# Substitutions across the interface between a nanobody and a bacterial PIN domain protein

## The target and its site

The target was a PIN domain-containing protein from Bacteria; the sequence used may be one domain of a longer protein. PIN domains are best known as nucleases, often found as the toxin of a toxin–antitoxin pair.

Target sequence: MRILFDTNVLLDALLARAPHQHNAVRLLDAVETGRLEGCLAATTLTTLAYFLERAYGPAQTRDDLAHLLRRFEVLPVTRQTIEAALGAGWKDFEDAVLHEAARLADADSLVTRNAPDFRAATLSVYTPAELLAALA

The binder was a nanobody of 117 residues, numbered sequentially along the chain.

Starting nanobody sequence: QVQLQESGGGLVQPGGSLRLSCAASGFDIRSYILRWYRQAPGEEREFVAFIGPWIGSTNYADSVKGRFTISRDNGKNTLYLQMNSLKPEDTAVYFCVASEGGDRDSWGQGTQVTVSS

Predicted structure:
């Protein structure tokens, strides 16, 4: 089951953002153990780098990003992805880019802690709690 | 409630080794930023070592780099500090700290390390 992770789910885990970090960490553990096939949009990695560098500095950020690359499939964000996201007309452009990157890569679903932001999604959308319940 | 309890401190000769433990209860340590701090008499608390959530990337104060190793055992919900090549200037009370994003820190009570002949 190939799941695109919303950037905030990664930030919740990696920055220990309460109260969301606990379910986020459990989902990352499911990716680590092969129970999920995790996907990240290429733009998620640049956003993670920004926040992780501010919190932990550049050397630790490099190690964290290298770890993610060993565990997650990175989905391209191409001209096609951007054109599709613009054409979708979503209120939040970043969310549209994540959704279109997942759709064009044939991911099965998305995980986000704010499912209403993805109400126009054509893929299945889970909250972290819903996805964890589906894995049980 | 998040609770932290340090142990493993004591008296050791210069060049010796100790391993500090920090047993955590009320939370999963993988979900937290974990640090060791130390405080020598008459000094401010000083950062020693850091281990990040889930991935567990580490960082160290320059004064301990190469001599100290932070680690965790997720199955025992316990944070460790392996201290090698100890020097008299390492003498301090050592505290473990668990942090959430922002400034929400939980501190242990501390364990004394004394490096003396």
């Amino acid at each position: 089951m190939r799941i695109l992770f919303d950037t905030n789910v990664l930030l919740d885990a990696l920055l220990a953002r309460a109260p969301h970090q606990h379910n986020a960490v459990r989902l990352l553990d499911a990716v680590e153990t092969g129970r999920l096939e995790g996907c990240l949009a290429a733009t998620t990695l640049t956003t993670l780098a920004y926040f992780l560098e501010r919190a932990y500095g550049p050397a630790q950020t490099r190690d964290d990003l290298a770890h993610l690359l060993r565990r997650f499939e990175v989905l391209p964000v191409t001209r096609q992805t951007i054109e599709a996201a613009l054409g979708a007309g979503w209120k939040d452009f970043e969310d549209a880019v994540l959704h279109e990157a997942a759709r064009l890569a044939d991911a099965d679903s998305l995980v986000t802690r704010n499912a209403p932001d993805f109400r126009a999604a054509t893929l299945s959308v889970y909250t972290p709690a819903e996805l964890l319940a589906a894995l049980a | 409630q998040v609770q932290l309890q340090e142990s493993g401190g004591g008296l050791v000769q210069p060049g010796g080794s100790l391993r500090l433990s920090c047993a955590a209860s009320g939370f999963d340590i993988r979900s937290y930023i974990l640090r060791w701090y130390r405080q020598a008499p008459g000094e401010e608390r000083e950062f020693v070592a850091f281990i990040g959530p889930w991935i567990g990337s580490t960082n160290y104060a320059d004064s301990v780099k190469g001599r100290f190793t932070i680690s965790r055992d997720n199955g025992k919900n316990t944070l460790y500090l392996q201290m090698n090549s100890l020097k008299p200037e390492d003498t301090a009370v050592y505290f473990c700290v668990a942090s959430e994003g922002g400034d929400r820190d939980s501190w242990g009570q501390g364990t004394q390390v004394t490096v003396s002949s």

All structures, and all effects on binding, were computed from models of the complex; nothing was measured.

The site was mostly helical. Target residues L14, L15, V25, L28 and Y56 offered nonpolar and aromatic surface, D29, E32 and D64 supplied negative charge, and Q21, H22, Q60 and H67 were polar. A short loop, A16 to A18, completed it.

In the starting model, CDR1 residue R30 formed a salt bridge with target D29, S31 hydrogen-bonded to target H22, and I33 sat against target A16 and Y56. In CDR2, W54 covered target V25, L28, E32, H67 and L68, with P53, I55 and S57 around it. In CDR3, E100 contacted target A18 and Q21, while the backbone of G101 hydrogen-bonded to that of target A16.

## CDR1 and CDR2 over the helical face

The first mutant carried G52→K/P53→L/I55→M/S57→A, all in CDR2. These substitutions were predicted to reduce affinity for the target sharply. In the reference, P53 rested on target L14, I55 on target L14, D64 and H67, and S57 hydrogen-bonded to target D64. The mutant gave no reliable complex, so its new contacts cannot be read and no single substitution can be blamed. The starting design remained the reference.

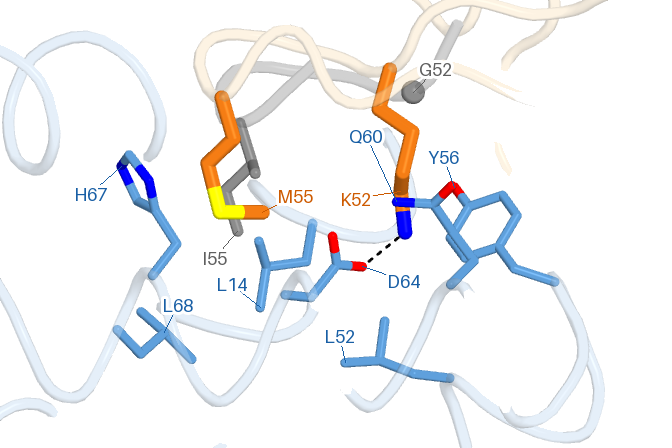
Close-up of I55→M and G52→K, old side chains in gray and new ones in orange, with target residues L14, Y56, Q60, D64 and H67 among those in blue. In every panel, a dashed line is a polar contact in that particular model; the text counts only contacts that most of the models share.

The next mutant combined R30→N/I33→V in CDR1 with S57→D in CDR2. The model suggested that this left affinity for the target far lower than before. The interface was again not placed with confidence. Asparagine has no charge to pair with target D29, so losing the arginine probably contributed, though the three changes were not separated. The reference was unchanged.

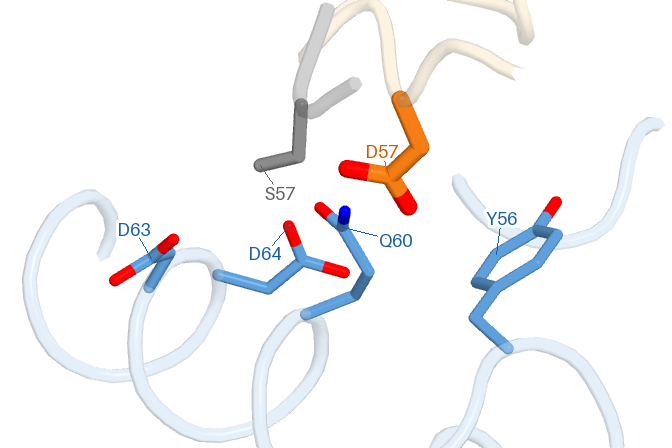
Close-up of S57→D, with target residues Y56, Q60, D63 and D64.

I33→Y/P53→V followed. Modeling suggested that, upon these substitutions, the binder lost much of its affinity for the target. Y33 still contacted target A16 and Y56, and V53 reached target A13 as well as L14. W54 gained a hydrogen bond to target D29 but left V25, and I55 left L14. These modest shifts do not explain so large a predicted drop. Neither substitution was kept.

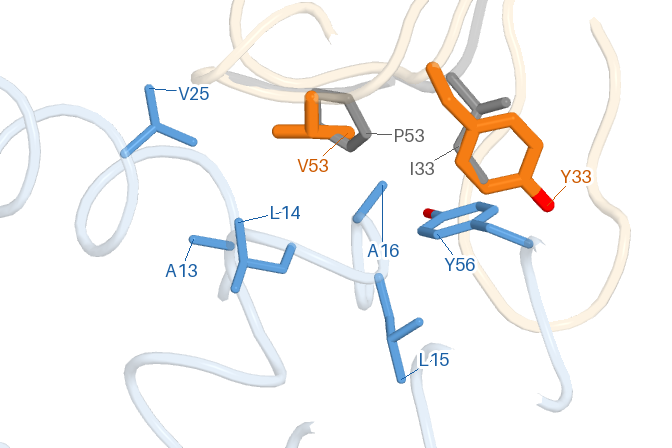
Close-up of I33→Y and P53→V, with target residues A13, L14, L15, A16, V25 and Y56.

I33→V/G52→H/I55→W/E100→Y was then evaluated, and the resulting binder was predicted to be a far looser binder of the target than the reference. I55 had lain against target L14, D64 and H67, and E100 had hydrogen-bonded to target Q21; the mutant's own contacts could not be resolved. Tryptophan is much larger than isoleucine and may have crowded position 55, but four changes were made at once. The starting design still stood as the reference.

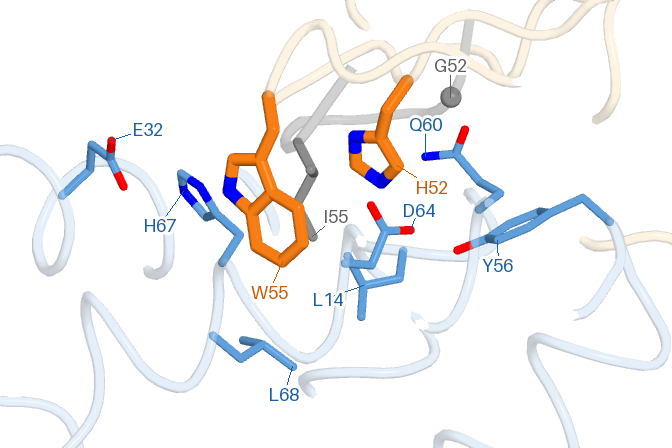
Close-up of I55→W and G52→H, with target residues L14, E32, Y56, Q60, D64, H67 and L68.

## Positions 52 and 55, near Q60, D64 and H67

I55→V in CDR2 was paired with S99→Q in CDR3. Together, the substitutions were predicted to enhance affinity for the target. V55 kept its contacts with target D64 and H67 but gave up L14, while position 99 made only slight contact with target A16 before and after. The contacts therefore do not account for the gain. Both substitutions were carried forward, giving a new reference with V55 and Q99.

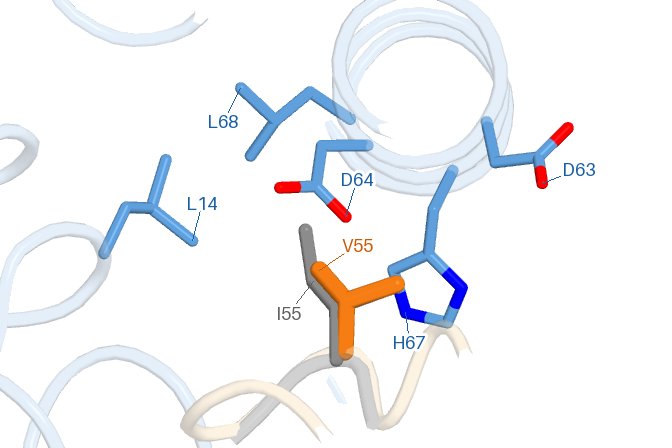
Close-up of I55→V, with target residues L14, D63, D64, H67 and L68.

On that reference, G52→K/V55→I/G102→L was tried. The model suggested that affinity for the target was lower than before. K52 formed a salt bridge with target D64, hydrogen-bonded to Q60 and lay against Y56, where glycine had offered almost nothing. I55 regained target L14, S57 lost its packing on Q60, and position 102 still had no lasting contact. More contacts did not bring a better prediction here, and the contacts do not show why. The reference stayed as it was.

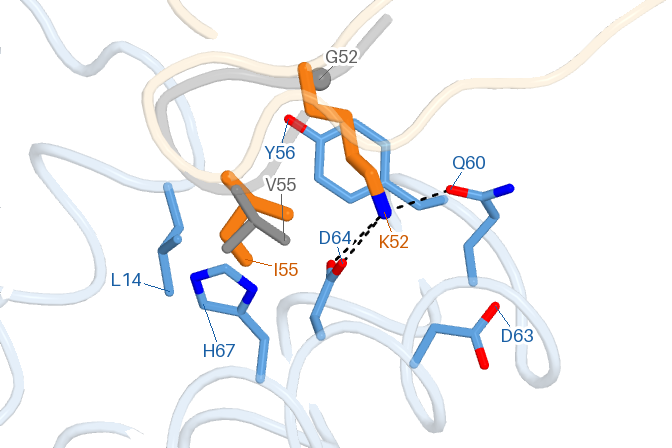
Close-up of V55→I and G52→K, with target residues L14, Y56, Q60, D63, D64 and H67.

## Position 31 and the CDR1–CDR3 edge

S31→T in CDR1 was joined by G102→L in CDR3. Modeling suggested that, upon these substitutions, the binder lost affinity for the target. T31 kept the hydrogen bond to target H22 and spread onto Q21 and V25, and L102 lightly touched target A55. Meanwhile F27 and Y32 lost their packing on H22. The mixed contacts do not settle the cause. Neither substitution was retained.

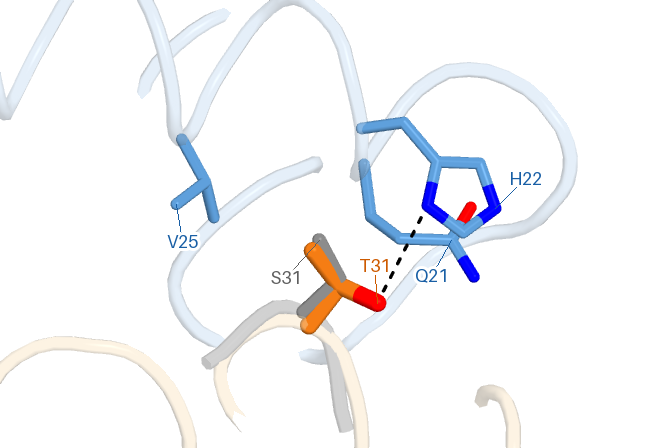
Close-up of S31→T, with target residues Q21, H22 and V25.

The same pair returned with two CDR2 changes, as S31→T/G52→K/S57→G/G102→L, and the resulting mutant was predicted to be a tighter binder of the target than the reference. K52 contacted target Y56, hydrogen-bonded to the side chain and backbone of Q60, and paired with D64. G57 lost its predecessor's hydrogen bond to D64. The lysine's positive charge beside an acid probably helped in this setting, although it had not sufficed earlier. Adding G52→K and S57→G turned the previous pair's loss into a gain, but their shares were not separated. All four became part of the reference.

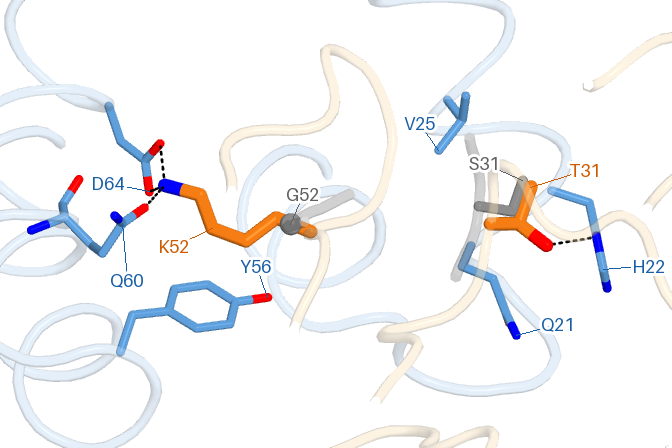
Close-up of S31→T and G52→K, with target residues Q21, H22, V25, Y56, Q60 and D64.

T31→V/P53→A/G56→V/G101→D came next. These substitutions were predicted to reduce affinity for the target severely. T31 had packed on target Q21, H22 and V25, P53 on L14, and the G101 backbone had hydrogen-bonded to those of L15 and A16. No trustworthy complex was obtained. A bulkier, charged side chain at 101 may have disturbed that close backbone contact. The reference did not change.

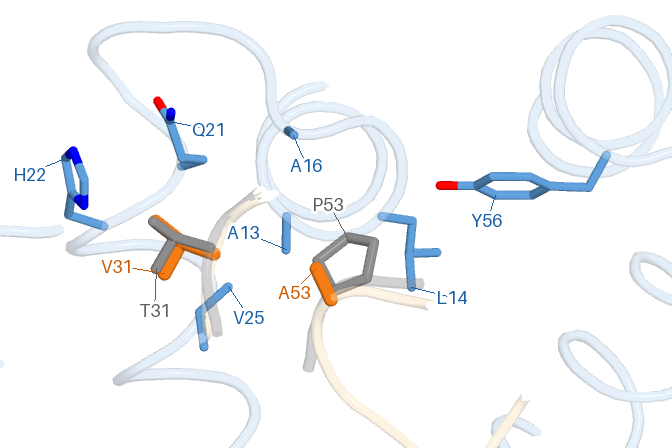
Close-up of T31→V and P53→A, the mutant laid onto the earlier design's pose, with target residues A13, L14, A16, Q21, H22, V25 and Y56.

Y32→K/I33→G/L102→I changed both CDR1 and CDR3. The model suggested that affinity for the target was much lower than before. Y32 and L102 had made only light contacts, but I33 had packed on target Y56. The mutant's binding mode was uncertain. Glycine has no side chain to offer that aromatic ring, a likely part of the loss. The earlier reference was retained.

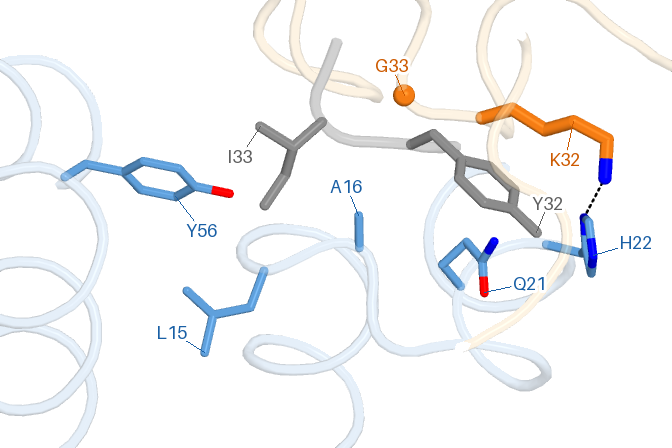
Close-up of Y32→K and I33→G, with target residues L15, A16, Q21, H22 and Y56.

## CDR2 between Q60 and H67

D28→T/V55→L/G57→S was introduced next. Modeling suggested that, upon these substitutions, the binder gained affinity for the target. L55 packed on target H67, as V55 had, and S57 grazed Q60 and D64. Position 28 made no lasting contact in either form. Elsewhere, I33 reached target L15, R35 hydrogen-bonded to the backbone of A55, and K52 packed on Q60, while W54 left L68. The broader contact set may underlie the gain, but no one substitution can be credited. All three were carried forward.

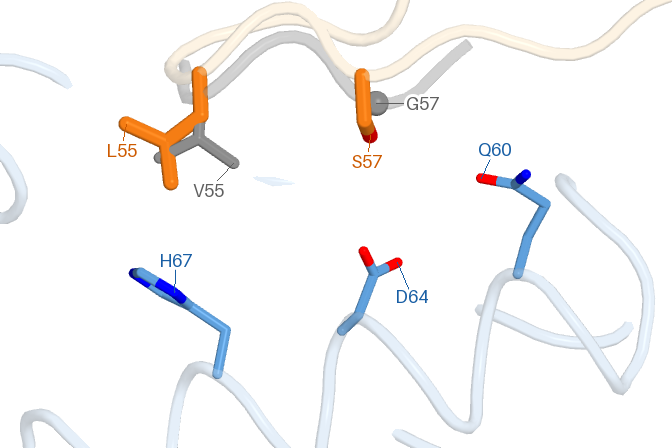
Close-up of V55→L and G57→S, with target residues Q60, D64 and H67.

K52→R/T58→N was evaluated on this reference, and the resulting binder was predicted to be far looser than the reference. R52 kept the salt bridge with target D64, a hydrogen bond to Q60 and packing on Y56, but lost its packing on Q60 and its bond to that residue's backbone. N58 preserved the backbone hydrogen bond to Q60. Positive charge alone was apparently not enough at 52, where the larger arginine may fit less well. The substitutions were dropped.

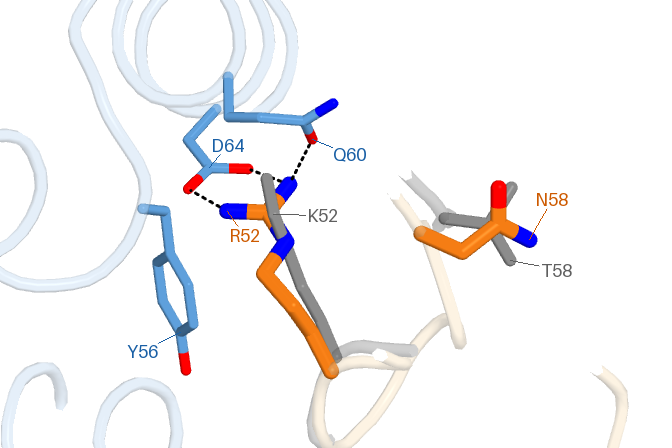
Close-up of K52→R and T58→N, with target residues Y56, Q60 and D64.

S57→N/T58→N/G101→A spanned CDR2 and CDR3. Together they were predicted to reduce affinity for the target. N57 still touched target Q60, and N58 kept its backbone hydrogen bond there. A101 lost the backbone hydrogen bonds to target L15 and A16 that G101 had made, and T31 gained one to H22. Even a small added side chain at 101 may have hindered close approach. The reference was kept.

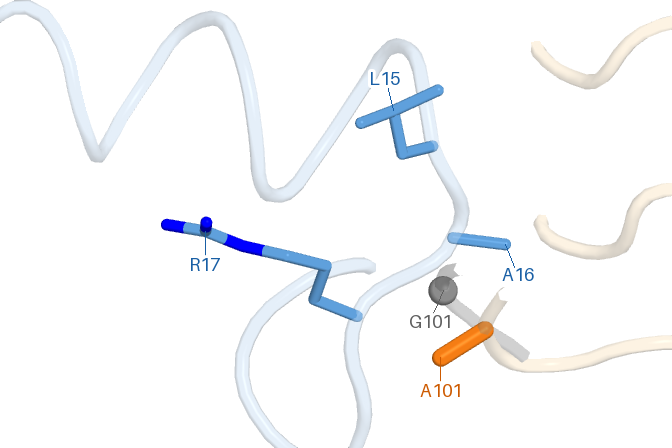
Close-up of G101→A, with target residues L15, A16 and R17.

## The CDR3 tip and position 52

P53→Y/L102→F placed an aromatic ring in each of two loops. The model suggested that affinity for the target was far lower than before. P53 had packed on target L14, and L102 on L15, R54 and A55; the mutant's replacements could not be located reliably. The larger rings may not have fitted these spaces. Neither was adopted.

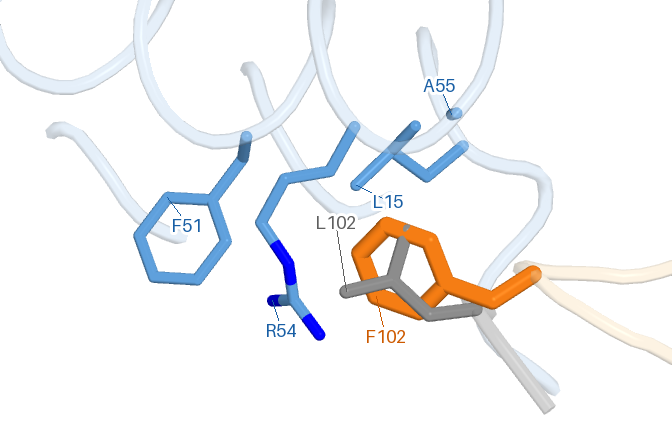
Close-up of L102→F, with target residues L15, F51, R54 and A55.

Two conservative CDR3 changes, E100→D/L102→I, followed. Modeling suggested that the binder lost affinity for the target. D100 stayed against target A18, but I102 gave up L15, R54 and A55 and only brushed A18. Losing this packing at 102 is a plausible cause. The reference was again unaltered.

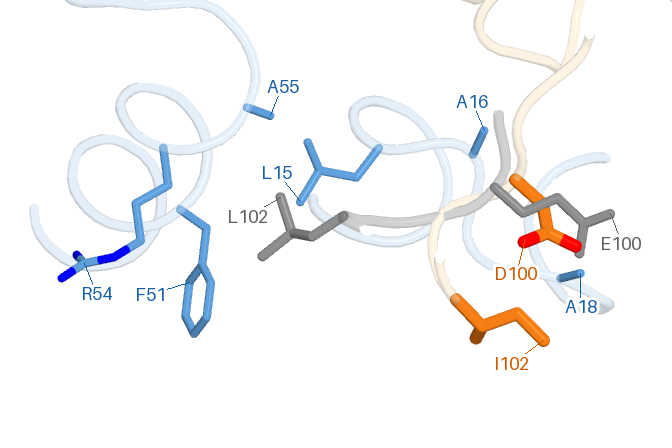
Close-up of E100→D and L102→I, with target residues L15, A16, A18, F51, R54 and A55.

With K52→P/Q99→L, the resulting mutant was predicted to be a much looser binder of the target than the reference. Q99 had barely met target A16, whereas K52 had engaged Y56, Q60 and D64. No dependable interface was returned. Proline carries no charge to pair with D64, which probably mattered. The reference was preserved.

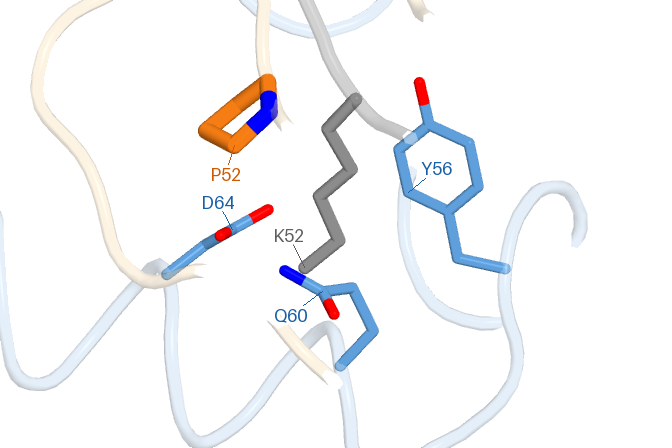
Close-up of K52→P, with target residues Y56, Q60 and D64.

T31→V/K52→S was then tested in the model. These substitutions were predicted to reduce affinity for the target greatly. V31 packed on target Q21, H22 and V25, slightly more than T31 had. S52 retained only Y56, losing its links to Q60 and D64, and E100 left A18. Loss of the lysine's charge is the likelier cause, though the pair was not split. The reference was unchanged.

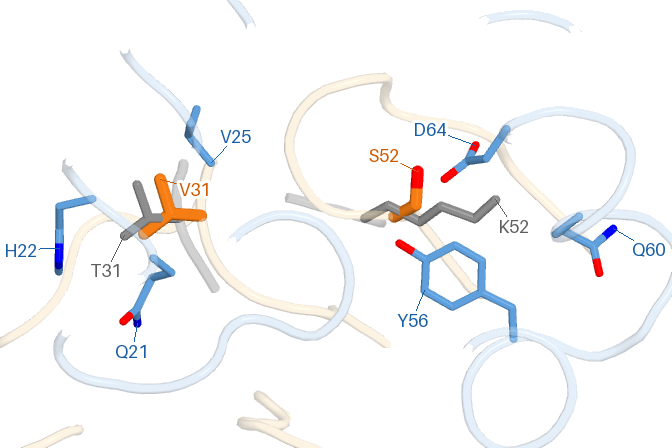
Close-up of T31→V and K52→S, with target residues Q21, H22, V25, Y56, Q60 and D64.

## The complete design

The best design overall was therefore the mutant that introduced T28, L55 and S57. Relative to the start it carried D28→T/S31→T/G52→K/I55→L/S99→Q/G102→L, position 57 having returned to serine. It was predicted to bind far more tightly than the starting nanobody, with a confidently modelled interface.

Final nanobody sequence: QVQLQESGGGLVQPGGSLRLSCAASGFTIRTYILRWYRQAPGEEREFVAFIKPWLGSTNYADSVKGRFTISRDNGKNTLYLQMNSLKPEDTAVYFCVAQEGLDRDSWGQGTQVTVSS

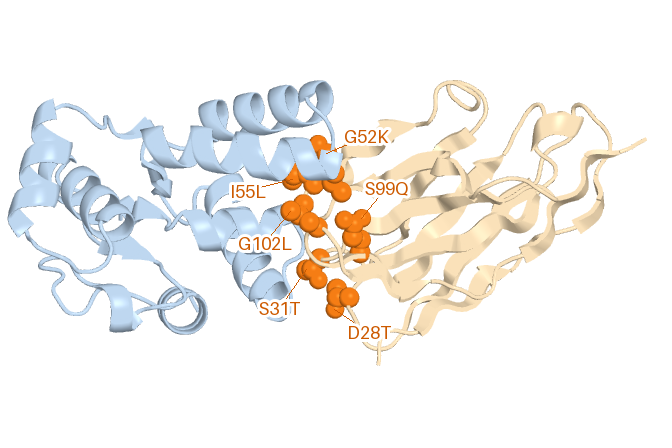
The whole final complex, target in pale blue and binder in pale orange, with the side chains that differ from the start as orange spheres.

## What this target wants from a binder

The predictions favor a positive charge at each of two acidic points: R30 opposite target D29, and K52 opposite D64. At 52, lysine also served Q60 and Y56, and arginine, serine and proline each accompanied a large predicted loss. Lysine's benefit still depended on its partners, since it also appeared in losing mutants.

Between these points, the predictions favor nonpolar side chains: I33 near target L15 and Y56, P53 on L14, a mid-sized aliphatic such as leucine at 55 by H67, and L102 over L15, R54 and A55. W54, never varied, made the widest contact. Threonine at 31 suits the Q21 and V25 edge, and valine there fared badly in both mutants that carried it.

G101 is best left as glycine, because both replacements coincided with losses. E100 and T58 also appear worth keeping, on thinner evidence. The predictions advise against large aromatics at 53, 55 and 102, and against losing the positive charge at 30 or 52. Every mutant combined several substitutions, so these preferences remain provisional until each change is modelled alone and binding is measured.